# Design review: a nanobody against the OmpA-like domain of YiaD

The target is the OmpA-like domain of the probable lipoprotein YiaD from Escherichia coli.

Target sequence: GDNIILNMPNNVTFDSSSATLKPAGANTLTGVAMVLKEYPKTAVNVIGYTDSTGGHDLNMRLSQQRADSVASALITQGVDASRIRTQGLGPANPIASNSTAEGKAQNRRVEITLSPL

Starting nanobody, numbered sequentially along the chain: EVQLVESGGGVVQPGRSLRLSCAASGFTLSDHPMHWVRQAPGKGLEWIGNISSSGSTDYNPSLKSLVTISRDDSTNTLYLQMNSLRAEDTAIYYCAKVELIPPSPNVYDIDVYWGKGTLVTVSS

Predicted structure:
């Protein structure tokens, strides 16, 4: 379709129960901001996720907070706030096994997609 | 092999101007947007600005009046002109090239080629 999914060089991941960007994640978002500057006529969709542990309401709230943390970092790097939409989807769309510590760590993430304005 | 080599850094007094260079090899500089980024001691990366393949420039609003990005296609060299330098401009300055690598249709990995950086110290 018309949408572009950006896989960050290292996914922006989070410790359990945290929406705080790790230093490596914040630095990775500088690269994302550079791409967004190269494609200025696009909407930026920031989608947060959790692993499958914990309650539904907590996971929905936490995933939204993760998306908001990433959006704030992009705005600080000069991305126009009006381009950015955030959404938390909790434990939806796992990319790795929720049965292992390693897989859960991968699922605690934010994904970024671009779509035409 | 893509290589970016920054130069022109050093110790400079406040209020002075400095021009940094980024020599590119392994690709034609004018075919790609190019970026300048800096990192002050103990701080995160800060985007300074870019120049598009067509030559259009865009800058971080906080730095717009102090910096100018240009390039010389005949020498494959990118430049950053900095004016009225202040102590807070002390940083390692990097040029960068972003590449999108498609592992599948409409999905792109972001790869950033960074130079080695050049240190600018603004001090009396």
């Amino acid at each position: 379709g018309d949408n572009i999914i950006l896989n960050m060089p290292n996914n922006v991941t989070f410790d359990s129960s945290s929406a705080t960007l790790k230093p490596a994640g914040a630095n990775t978002l500088t690269g994302v901001a550079m791409v967004l500057k190269e494609y200025p006529k696009t909407a930026v969709n920031v989608i947060g996720y959790t692993d499958s542990t914990g309650g539904h309401d907590l996971n929905m709230r936490l995933s939204q907070q993760r998306a908001d943390s990433v959006a704030s970092a992009l705005i600080t790097q000069g991305v126009d706030a009006s381009r950015i939409r955030t959404q938390g989807l909790g434990p939806a769309n796992p990319i790795a096994s929720n049965s292992t510590a390693e897989g859960k760590a991968q699922n605690r993430r934010v994904e970024i997609t671009l779509s035409p304005l | 092999e893509v290589q970016l080599v920054e130069s022109g850094g050093g110790v400079v007094q406040p209020g002075r101007s400095l021009r940094l260079s980024c020599a590119a090899s392994g690709f034609t500089l004018s075919d790609h947007p190019m970026h300048w980024v800096r990192q002050a001691p103990g701080k995160g990366l800060e985007w300074i600005g870019n120049i598009s393949s067509s030559g259009s420039t865009d800058y971080n609003p906080s730095l717009k009046s102090l910096v100018t990005i240009s390039r010389d296609d005949s020498t494959n060299t990118l430049y950053l002109q900095m004016n009225s330098l202040r102590a807070e401009d002390t940083a390692i300055y990097y040029c960068a090239k972003v590449e999108l690598i498609p592992p599948s249709p409409n999905v792109y990995d972001i790869d950033v080629y960074w130079g080695k950086g050049t240190l600018v110290t603004v001090s009396s």

Every structure and every effect on binding described here is a computed prediction, not a measurement.

## Val98 to Leu

Predicted binding after mutating Val98 to Leu is on par with that of the starting design. In the binder's CDR3 loop, Val98 rests against Met34 on a target helix. The longer leucine instead reaches target Val35 and Glu38, while binder Leu100 trades target Val35 for Leu6. The extra carbon seems to redistribute the packing without improving it, so Val98 stays.

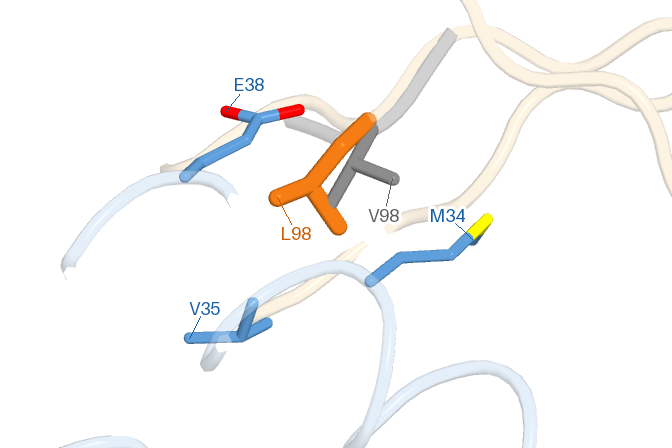
Binder Val98 to Leu beside target Met34, Val35 and Glu38, with the old side chain in gray, the new one in orange and target residues in blue. Throughout, dashed lines are the polar contacts of just the one model drawn; a bond that most other predictions lack is treated as absent in the text.

## Val107 to Thr

For Val107 to Thr, the predicted call is no real change in binding. This CDR3 valine lies against Ile5 on a target strand. Threonine has the same branched shape with a hydroxyl replacing a methyl, and here it only grazes target Ile5 and Asn7. Binder Ile110 loses its backbone hydrogen bond to target Asn7 but picks up packing with target Met8. These small changes appear to cancel, and the mutation is not carried forward.

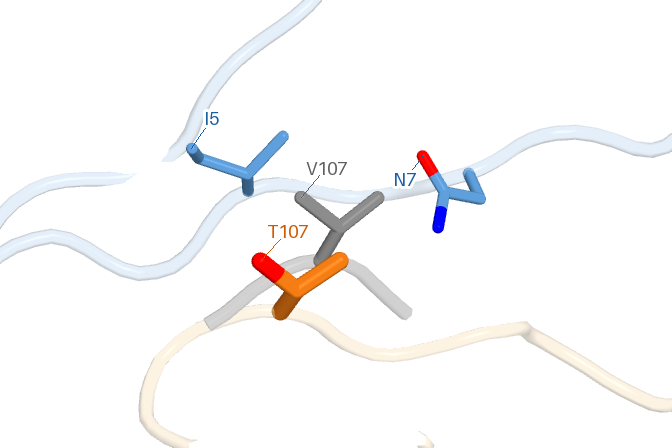
Binder Val107 to Thr, with target Ile5 and Asn7.

## Ser104 to Arg

Our model suggests that Ser104 to Arg enhances recognition of the target. The CDR3 serine has no steady target contact, whereas the long arginine just reaches target Ile95, in a loop, and Glu111, on a strand. Elsewhere, binder Ile110 gains contact with target Gly31, though binder Asp109 and Ile110 lose their hydrogen bonds to target Asn7 and binder Leu100 leaves target Tyr39.

A positive charge near the target's glutamate is a plausible source of the gain, but the contact is too light to establish that. This variant becomes the working design.

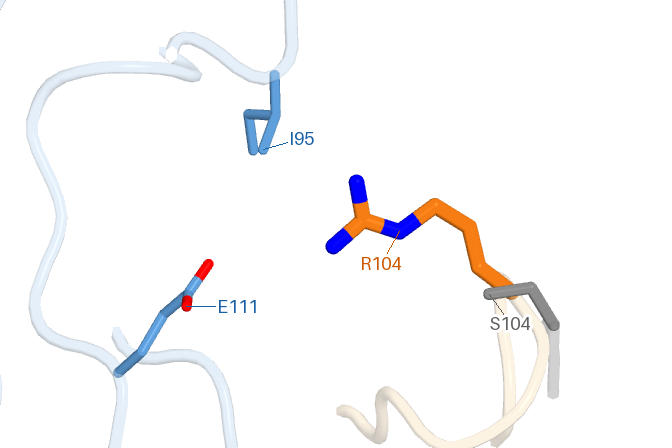
Binder Ser104 to Arg near target Ile95 and Glu111, with the old binder laid onto the new pose.

## His35 to Glu

The His35 to Glu substitution sharply reduces predicted affinity for the target. Binder His35, in CDR1, sits against Met34 and Glu38 of the target helix and forms a hydrogen bond with that glutamate. After the mutation, the model cannot place the binder with confidence, so there are no new contacts to interpret. A likely cause is that a hydrogen-bonding partner of target Glu38 has been replaced by a negative charge that would repel it. His35 is retained.

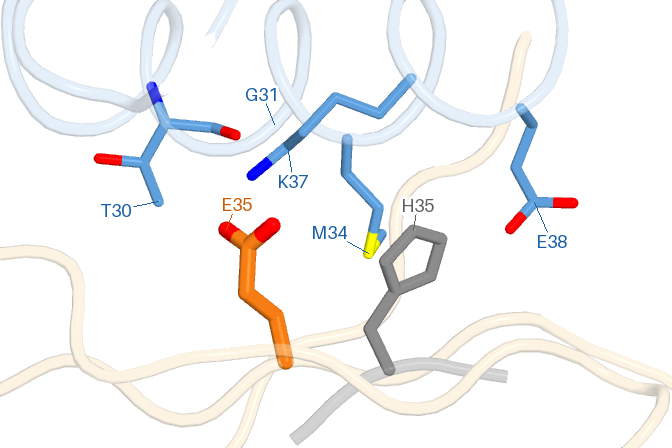
Binder His35 to Glu, with target Thr30, Gly31, Met34, Lys37 and Glu38.

## His35 to Trp

In the His35 to Trp variant, the binder's modelled hold on the target is far weaker. Tryptophan still touches target Met34, but it lies toward Thr30 and Gly31 and gives up the histidine's packing and hydrogen bond with target Glu38. The pose shifts, moving binder Pro33 from target Glu38 onto Met34.

An aromatic ring with a hydrogen-bond donor is evidently not enough. The indole is probably too large to present its donor where the histidine does, and the mutation is dropped.

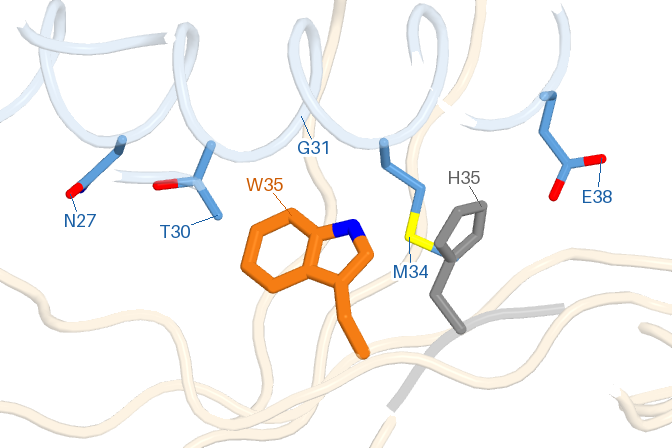
Binder His35 to Trp, with target Asn27, Thr30, Gly31, Met34 and Glu38.

## Pro33 to Gly

The Pro33 to Gly variant is predicted to bind less avidly than the working design, though with some doubt. The proline ring in CDR1 leans on target Glu38, and glycine, with no side chain, hardly reaches it. Binder Leu100 gains contacts with target Ile4 and Tyr39, while framework Val37 of the binder loses target Met34. Removing the ring may cost both contact surface and loop rigidity. Pro33 stays.

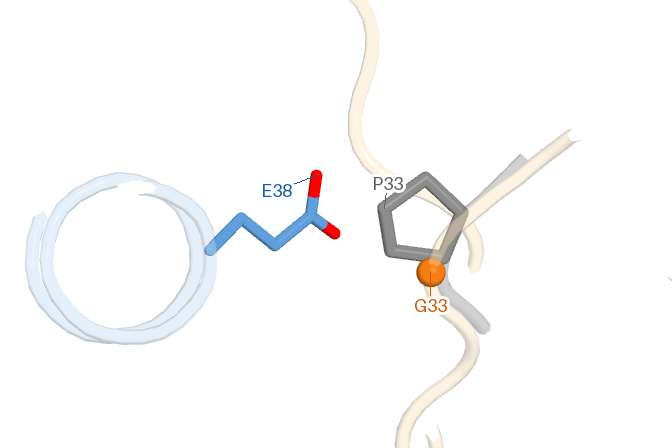
Binder Pro33 to Gly next to target Glu38.

## Pro33 to Tyr

With Pro33 mutated to Tyr, computed binding matches that of the working design. Tyrosine preserves the packing against target Glu38 and adds a hydrogen bond to that residue's backbone. Binder Val98 and Val112 also gain contacts with the helix, yet none of this brings a net benefit. Together with the glycine result, this suggests that position 33 benefits from a side chain covering target Glu38, which need not be proline. The working design is unchanged.

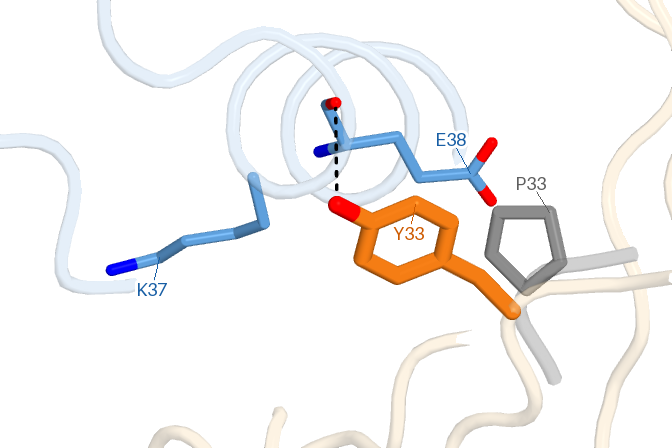
Binder Pro33 to Tyr, with target Lys37 and Glu38.

## Tyr108 to Phe

The prediction for Tyr108 to Phe is reduced binding. Binder Tyr108 belongs to the stretch of CDR3 that pairs with the target strand: its side chain meets Ile4, and its backbone hydrogen-bonds to Ile5 and Asn7. Phenylalanine keeps the Ile4 contact and the Ile5 bond but loses the bond to Asn7. Neighboring binder Val107 also comes off target Ile5.

Only a hydroxyl has been removed, and it has no evident bonding partner on the target, so it may act indirectly by helping to position the loop. Tyr108 is kept.

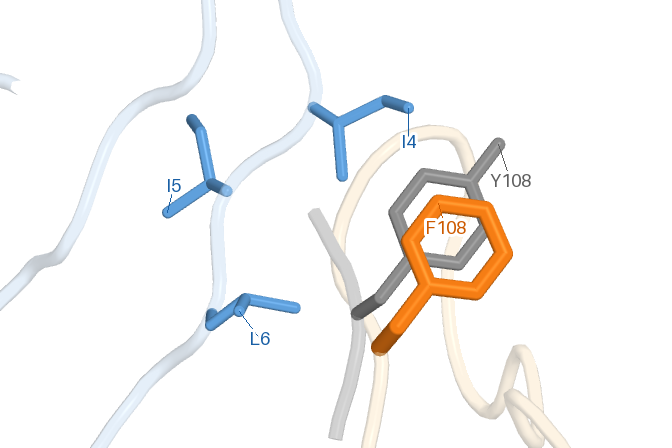
Binder Tyr108 to Phe, with target Ile4, Ile5 and Leu6.

## Asp109 to Asn

Our model suggests that Asp109 to Asn does not affect recognition of the target. In the working design, this CDR3 aspartate only brushes target Asn7. The neutral amide forms a hydrogen bond with it, and binder Asn106 gains one to the backbone of target Gly1. Against that, binder Val37, Leu45 and Leu100 lose packing along the target helix. Such polar bonds may do little more than replace bonds to water, and Asp109 remains.

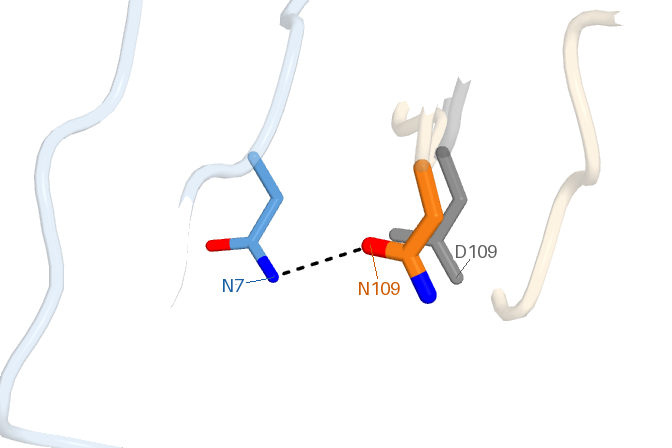
Binder Asp109 to Asn next to target Asn7.

## Tyr108 to Lys

The Tyr108 to Lys substitution lowers predicted affinity. Lysine, which has a long hydrocarbon stem, still lies against target Ile4 and keeps the backbone bond to Ile5. As with phenylalanine, the backbone bond to target Asn7 disappears, and here binder His35 also loses its packing against target Glu38. Since an uncharged replacement is also unfavorable, incomplete strand pairing is a likelier shared cause than charge. The mutation is set aside.

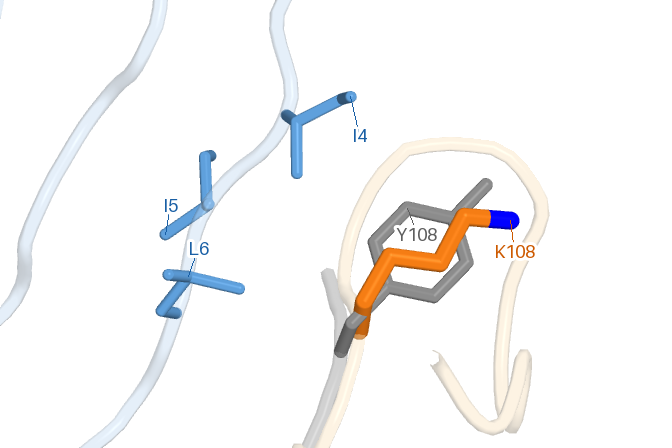
Binder Tyr108 to Lys, with target Ile4, Ile5 and Leu6.

## Val112 to Leu

In the Val112 to Leu variant, the binder's predicted hold on the target is essentially unchanged. Valine, near the end of CDR3, sits at the edge of contact with target Gly31 and Met34, and leucine closes the gap. However, binder Val37 and Trp114 both lose target Met34, and binder Ile110 loses target Val35. The larger side chain seems to take over surface that its neighbors already cover, so Val112 stays.

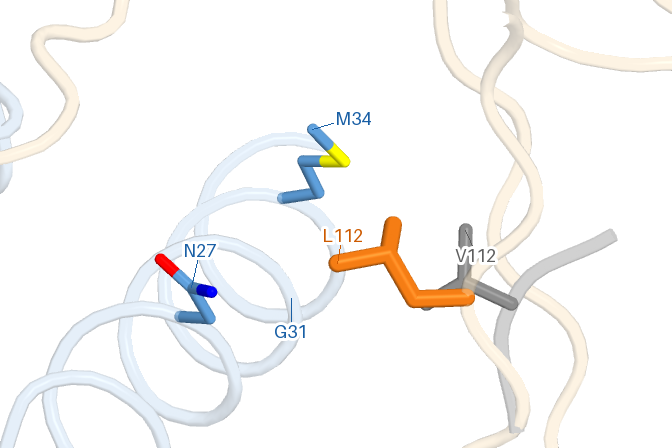
Binder Val112 to Leu, with target Asn27, Gly31 and Met34.

## Tyr108 to Met

The Tyr108 to Met variant is expected to bind less avidly than the working design. The flexible, hydrophobic methionine maintains contact with target Ile4 and the backbone bond to Ile5, but the bond to target Asn7 is again missing. Binder Ile110 also leaves target Gly31.

Aromatic, charged and aliphatic replacements thus share the same defect. Covering target Ile4 appears to be easy, whereas only tyrosine, among the residues tried, also holds the backbone against Asn7. It remains in the working design.

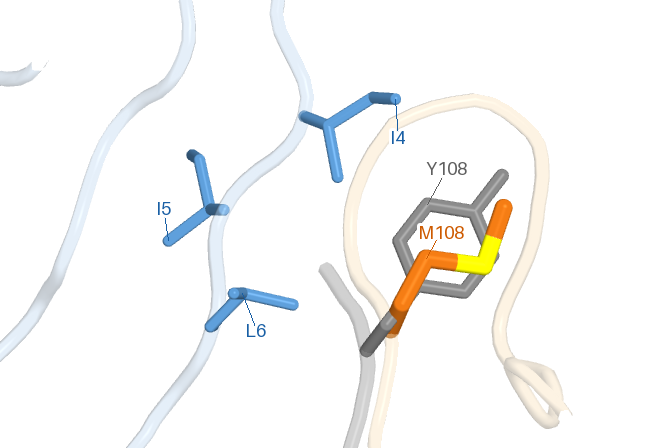
Binder Tyr108 to Met, with target Ile4, Ile5 and Leu6.

## Asn106 to Gly

Modelled binding after Asn106 to Gly is probably worse than that of the working design. This CDR3 position makes a backbone hydrogen bond to target Ile5 with either residue, and nothing changes elsewhere, so the contacts do not explain the result. Glycine's flexibility could make the loop more costly to order against the strand. Asn106 is retained.

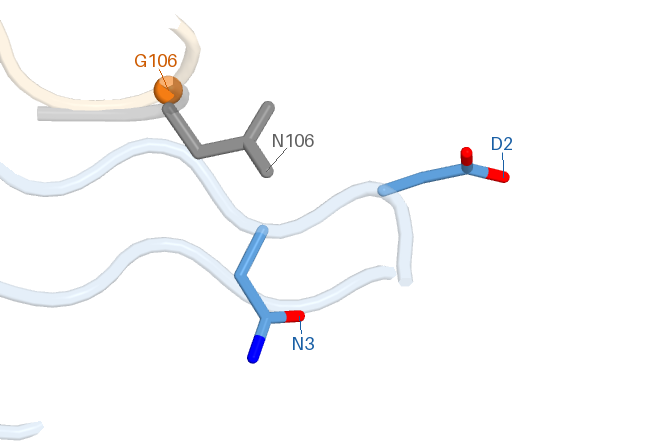
Binder Asn106 to Gly, with target Asp2 and Asn3.

## His35 to Ile

For His35 to Ile, the predicted call is a large loss of binding. Isoleucine has no polar group to offer target Glu38, and it leaves both that residue and Met34 for target Thr30. The pose shifts, with binder Pro33 and Asn50 settling on target Met34 and Asn50 bonding to target Lys37.

Acidic, bulky aromatic and branched hydrophobic residues all fare badly here. The simplest inference is that histidine's fit and its bond to target Glu38 help set the binder's position on the helix, and His35 stays.

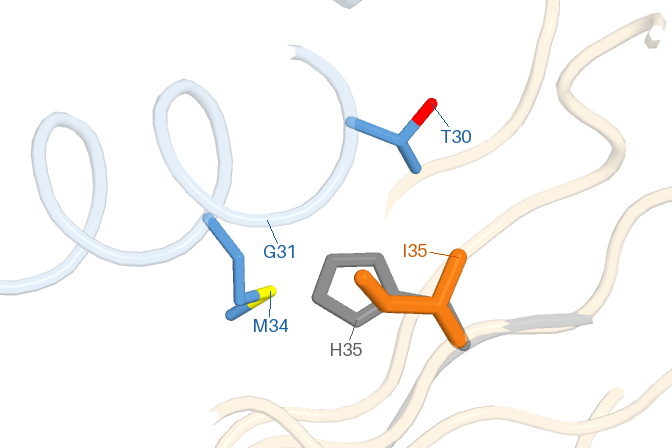
Binder His35 to Ile near target Thr30, Gly31 and Met34, with the old binder laid onto the new pose.

## Pro103 to Val

Our model suggests that Pro103 to Val greatly enhances recognition of the target. Neither residue makes steady target contact from this CDR3 position. The notable change is next door, where binder Arg104 now forms a salt bridge with target Glu111. Farther away, binder Leu45 loses contact with target Asn27.

Proline restricts the backbone, so replacing it plausibly lets the loop bring the arginine up to the glutamate. This variant, carrying both Val103 and Arg104, becomes the working design.

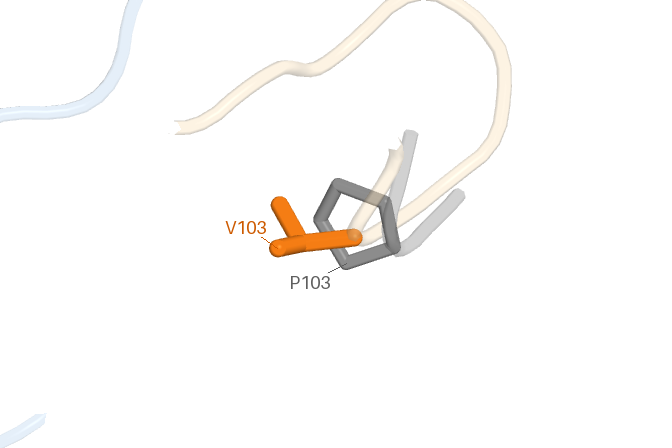
Binder Pro103 to Val, with no target residue close enough to be drawn.

## Val107 to Trp

The Val107 to Trp substitution reduces computed affinity for the target. Where valine touches only target Ile5, tryptophan spreads across Ile5, Asn7, Ile95 and Glu111. Binder Arg104 loses both its packing against target Ile95 and its salt bridge with Glu111. The indole appears to occupy the arginine's site, and its broader contact does not seem to repay the lost charge pair. The mutation is not adopted.

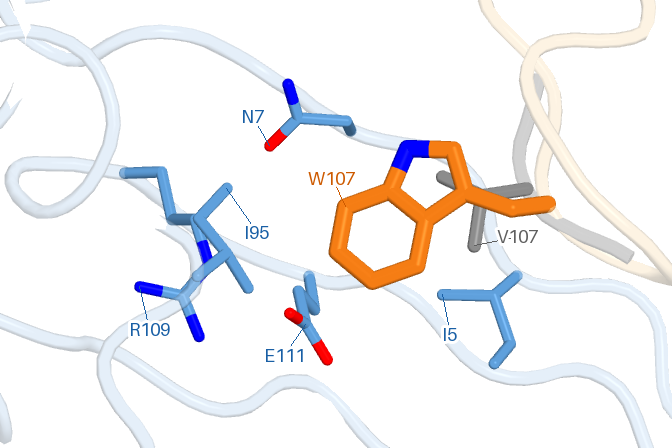
Binder Val107 to Trp, with target Ile5, Asn7, Ile95, Arg109 and Glu111.

## Asp111 to Tyr

In the Asp111 to Tyr variant, the binder's hold on the target is predicted to stay about the same. This CDR3 position has no steady target contact as either aspartate or tyrosine, which may be why it tolerates so large a change in size and charge. Binder Leu45 gains packing with target Asn27 and a backbone hydrogen bond to target Gln77, and binder Val112 meets target Met34, without clear benefit. The binder keeps Asp111.

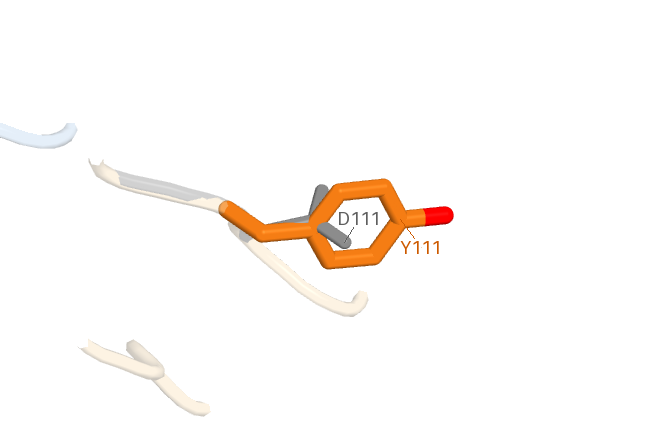
Binder Asp111 to Tyr, with no target residue near enough to be shown.

## Val107 to Thr, revisited

Made on the current working design, the Val107 to Thr variant is expected to bind slightly more avidly. Threonine sits against target Ile5 just as valine does, and no other contact changes to account for the gain. The same mutation is neutral in the starting design, where it only skims Ile5, so the loop containing Val103 and Arg104 may seat it better. Thr107 is carried forward.

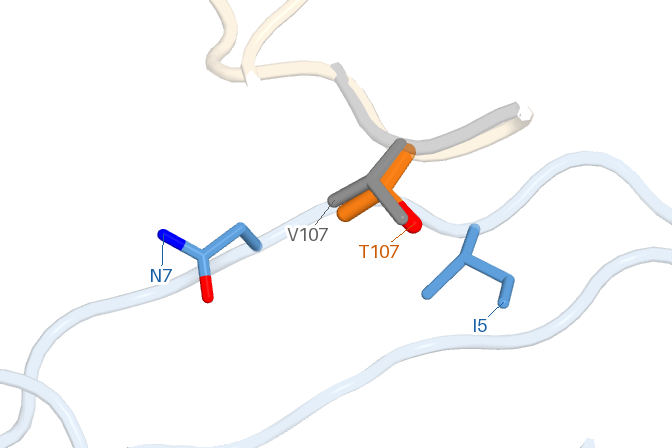
Binder Val107 to Thr beside target Ile5 and Asn7.

## Ala96 to Tyr

Predicted binding after Ala96 to Tyr is far worse than that of the working design. At the base of CDR3, alanine's methyl group fits against target Met34. Tyrosine instead lies on target Gly31 and hydrogen-bonds to the backbone of Asn27 and Gly31. Meanwhile, binder Pro33 and His35 both lose contact with target Glu38, including the histidine's hydrogen bond.

The large ring probably wedges CDR1 away from the helix, costing more than its new bonds return. Ala96 stays.

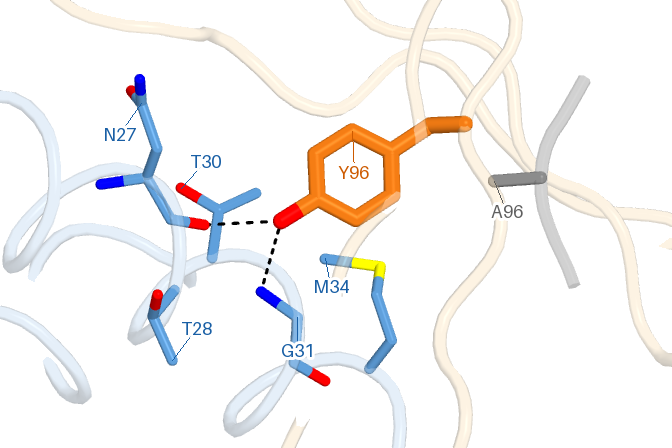
Binder Ala96 to Tyr, with target Asn27, Thr28, Thr30, Gly31 and Met34.

## The resulting design

The best design overall combines Pro103 to Val, Ser104 to Arg and Val107 to Thr. It is predicted to bind far better than the starting nanobody, and its interface is modelled with confidence.

Final sequence: EVQLVESGGGVVQPGRSLRLSCAASGFTLSDHPMHWVRQAPGKGLEWIGNISSSGSTDYNPSLKSLVTISRDDSTNTLYLQMNSLRAEDTAIYYCAKVELIPVRPNTYDIDVYWGKGTLVTVSS

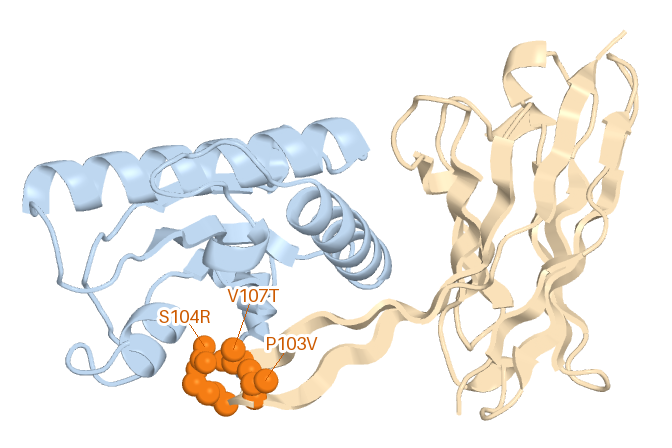
The whole final complex, with the target in pale blue, the binder in pale orange and the side chains that differ from the start as orange spheres.

## What this target wants from a binder

At the target helix, the predictions favor a close fit around Met34 and a hydrogen bond to Glu38. Binder His35 provides both, and every replacement tried is far worse. Binder position 96 appears to need a small side chain, while position 33 accepts proline or tyrosine but probably not glycine. Binder Val37, Val98, Ile110 and Trp114 supply hydrophobic packing along the helix, and enlarging position 98 or 112 to leucine adds nothing.

Along the target strand from Ile4 to Asn7, the predictions favor backbone pairing through binder Asn106 and Tyr108. Tyrosine is preferred over phenylalanine, lysine and methionine at 108, and glycine is probably best avoided at 106. Between them, a small branched residue suits position 107, with threonine slightly ahead in the final loop.

At target Ile95 and Glu111, the predictions favor arginine at binder position 104, preceded by valine rather than proline so that, apparently, the salt bridge can form. Above all, they argue against bulk that adds contacts at the expense of the binder's polar links to target Glu38 and Glu111, as tyrosine at 96 and tryptophan at 35 or 107 do.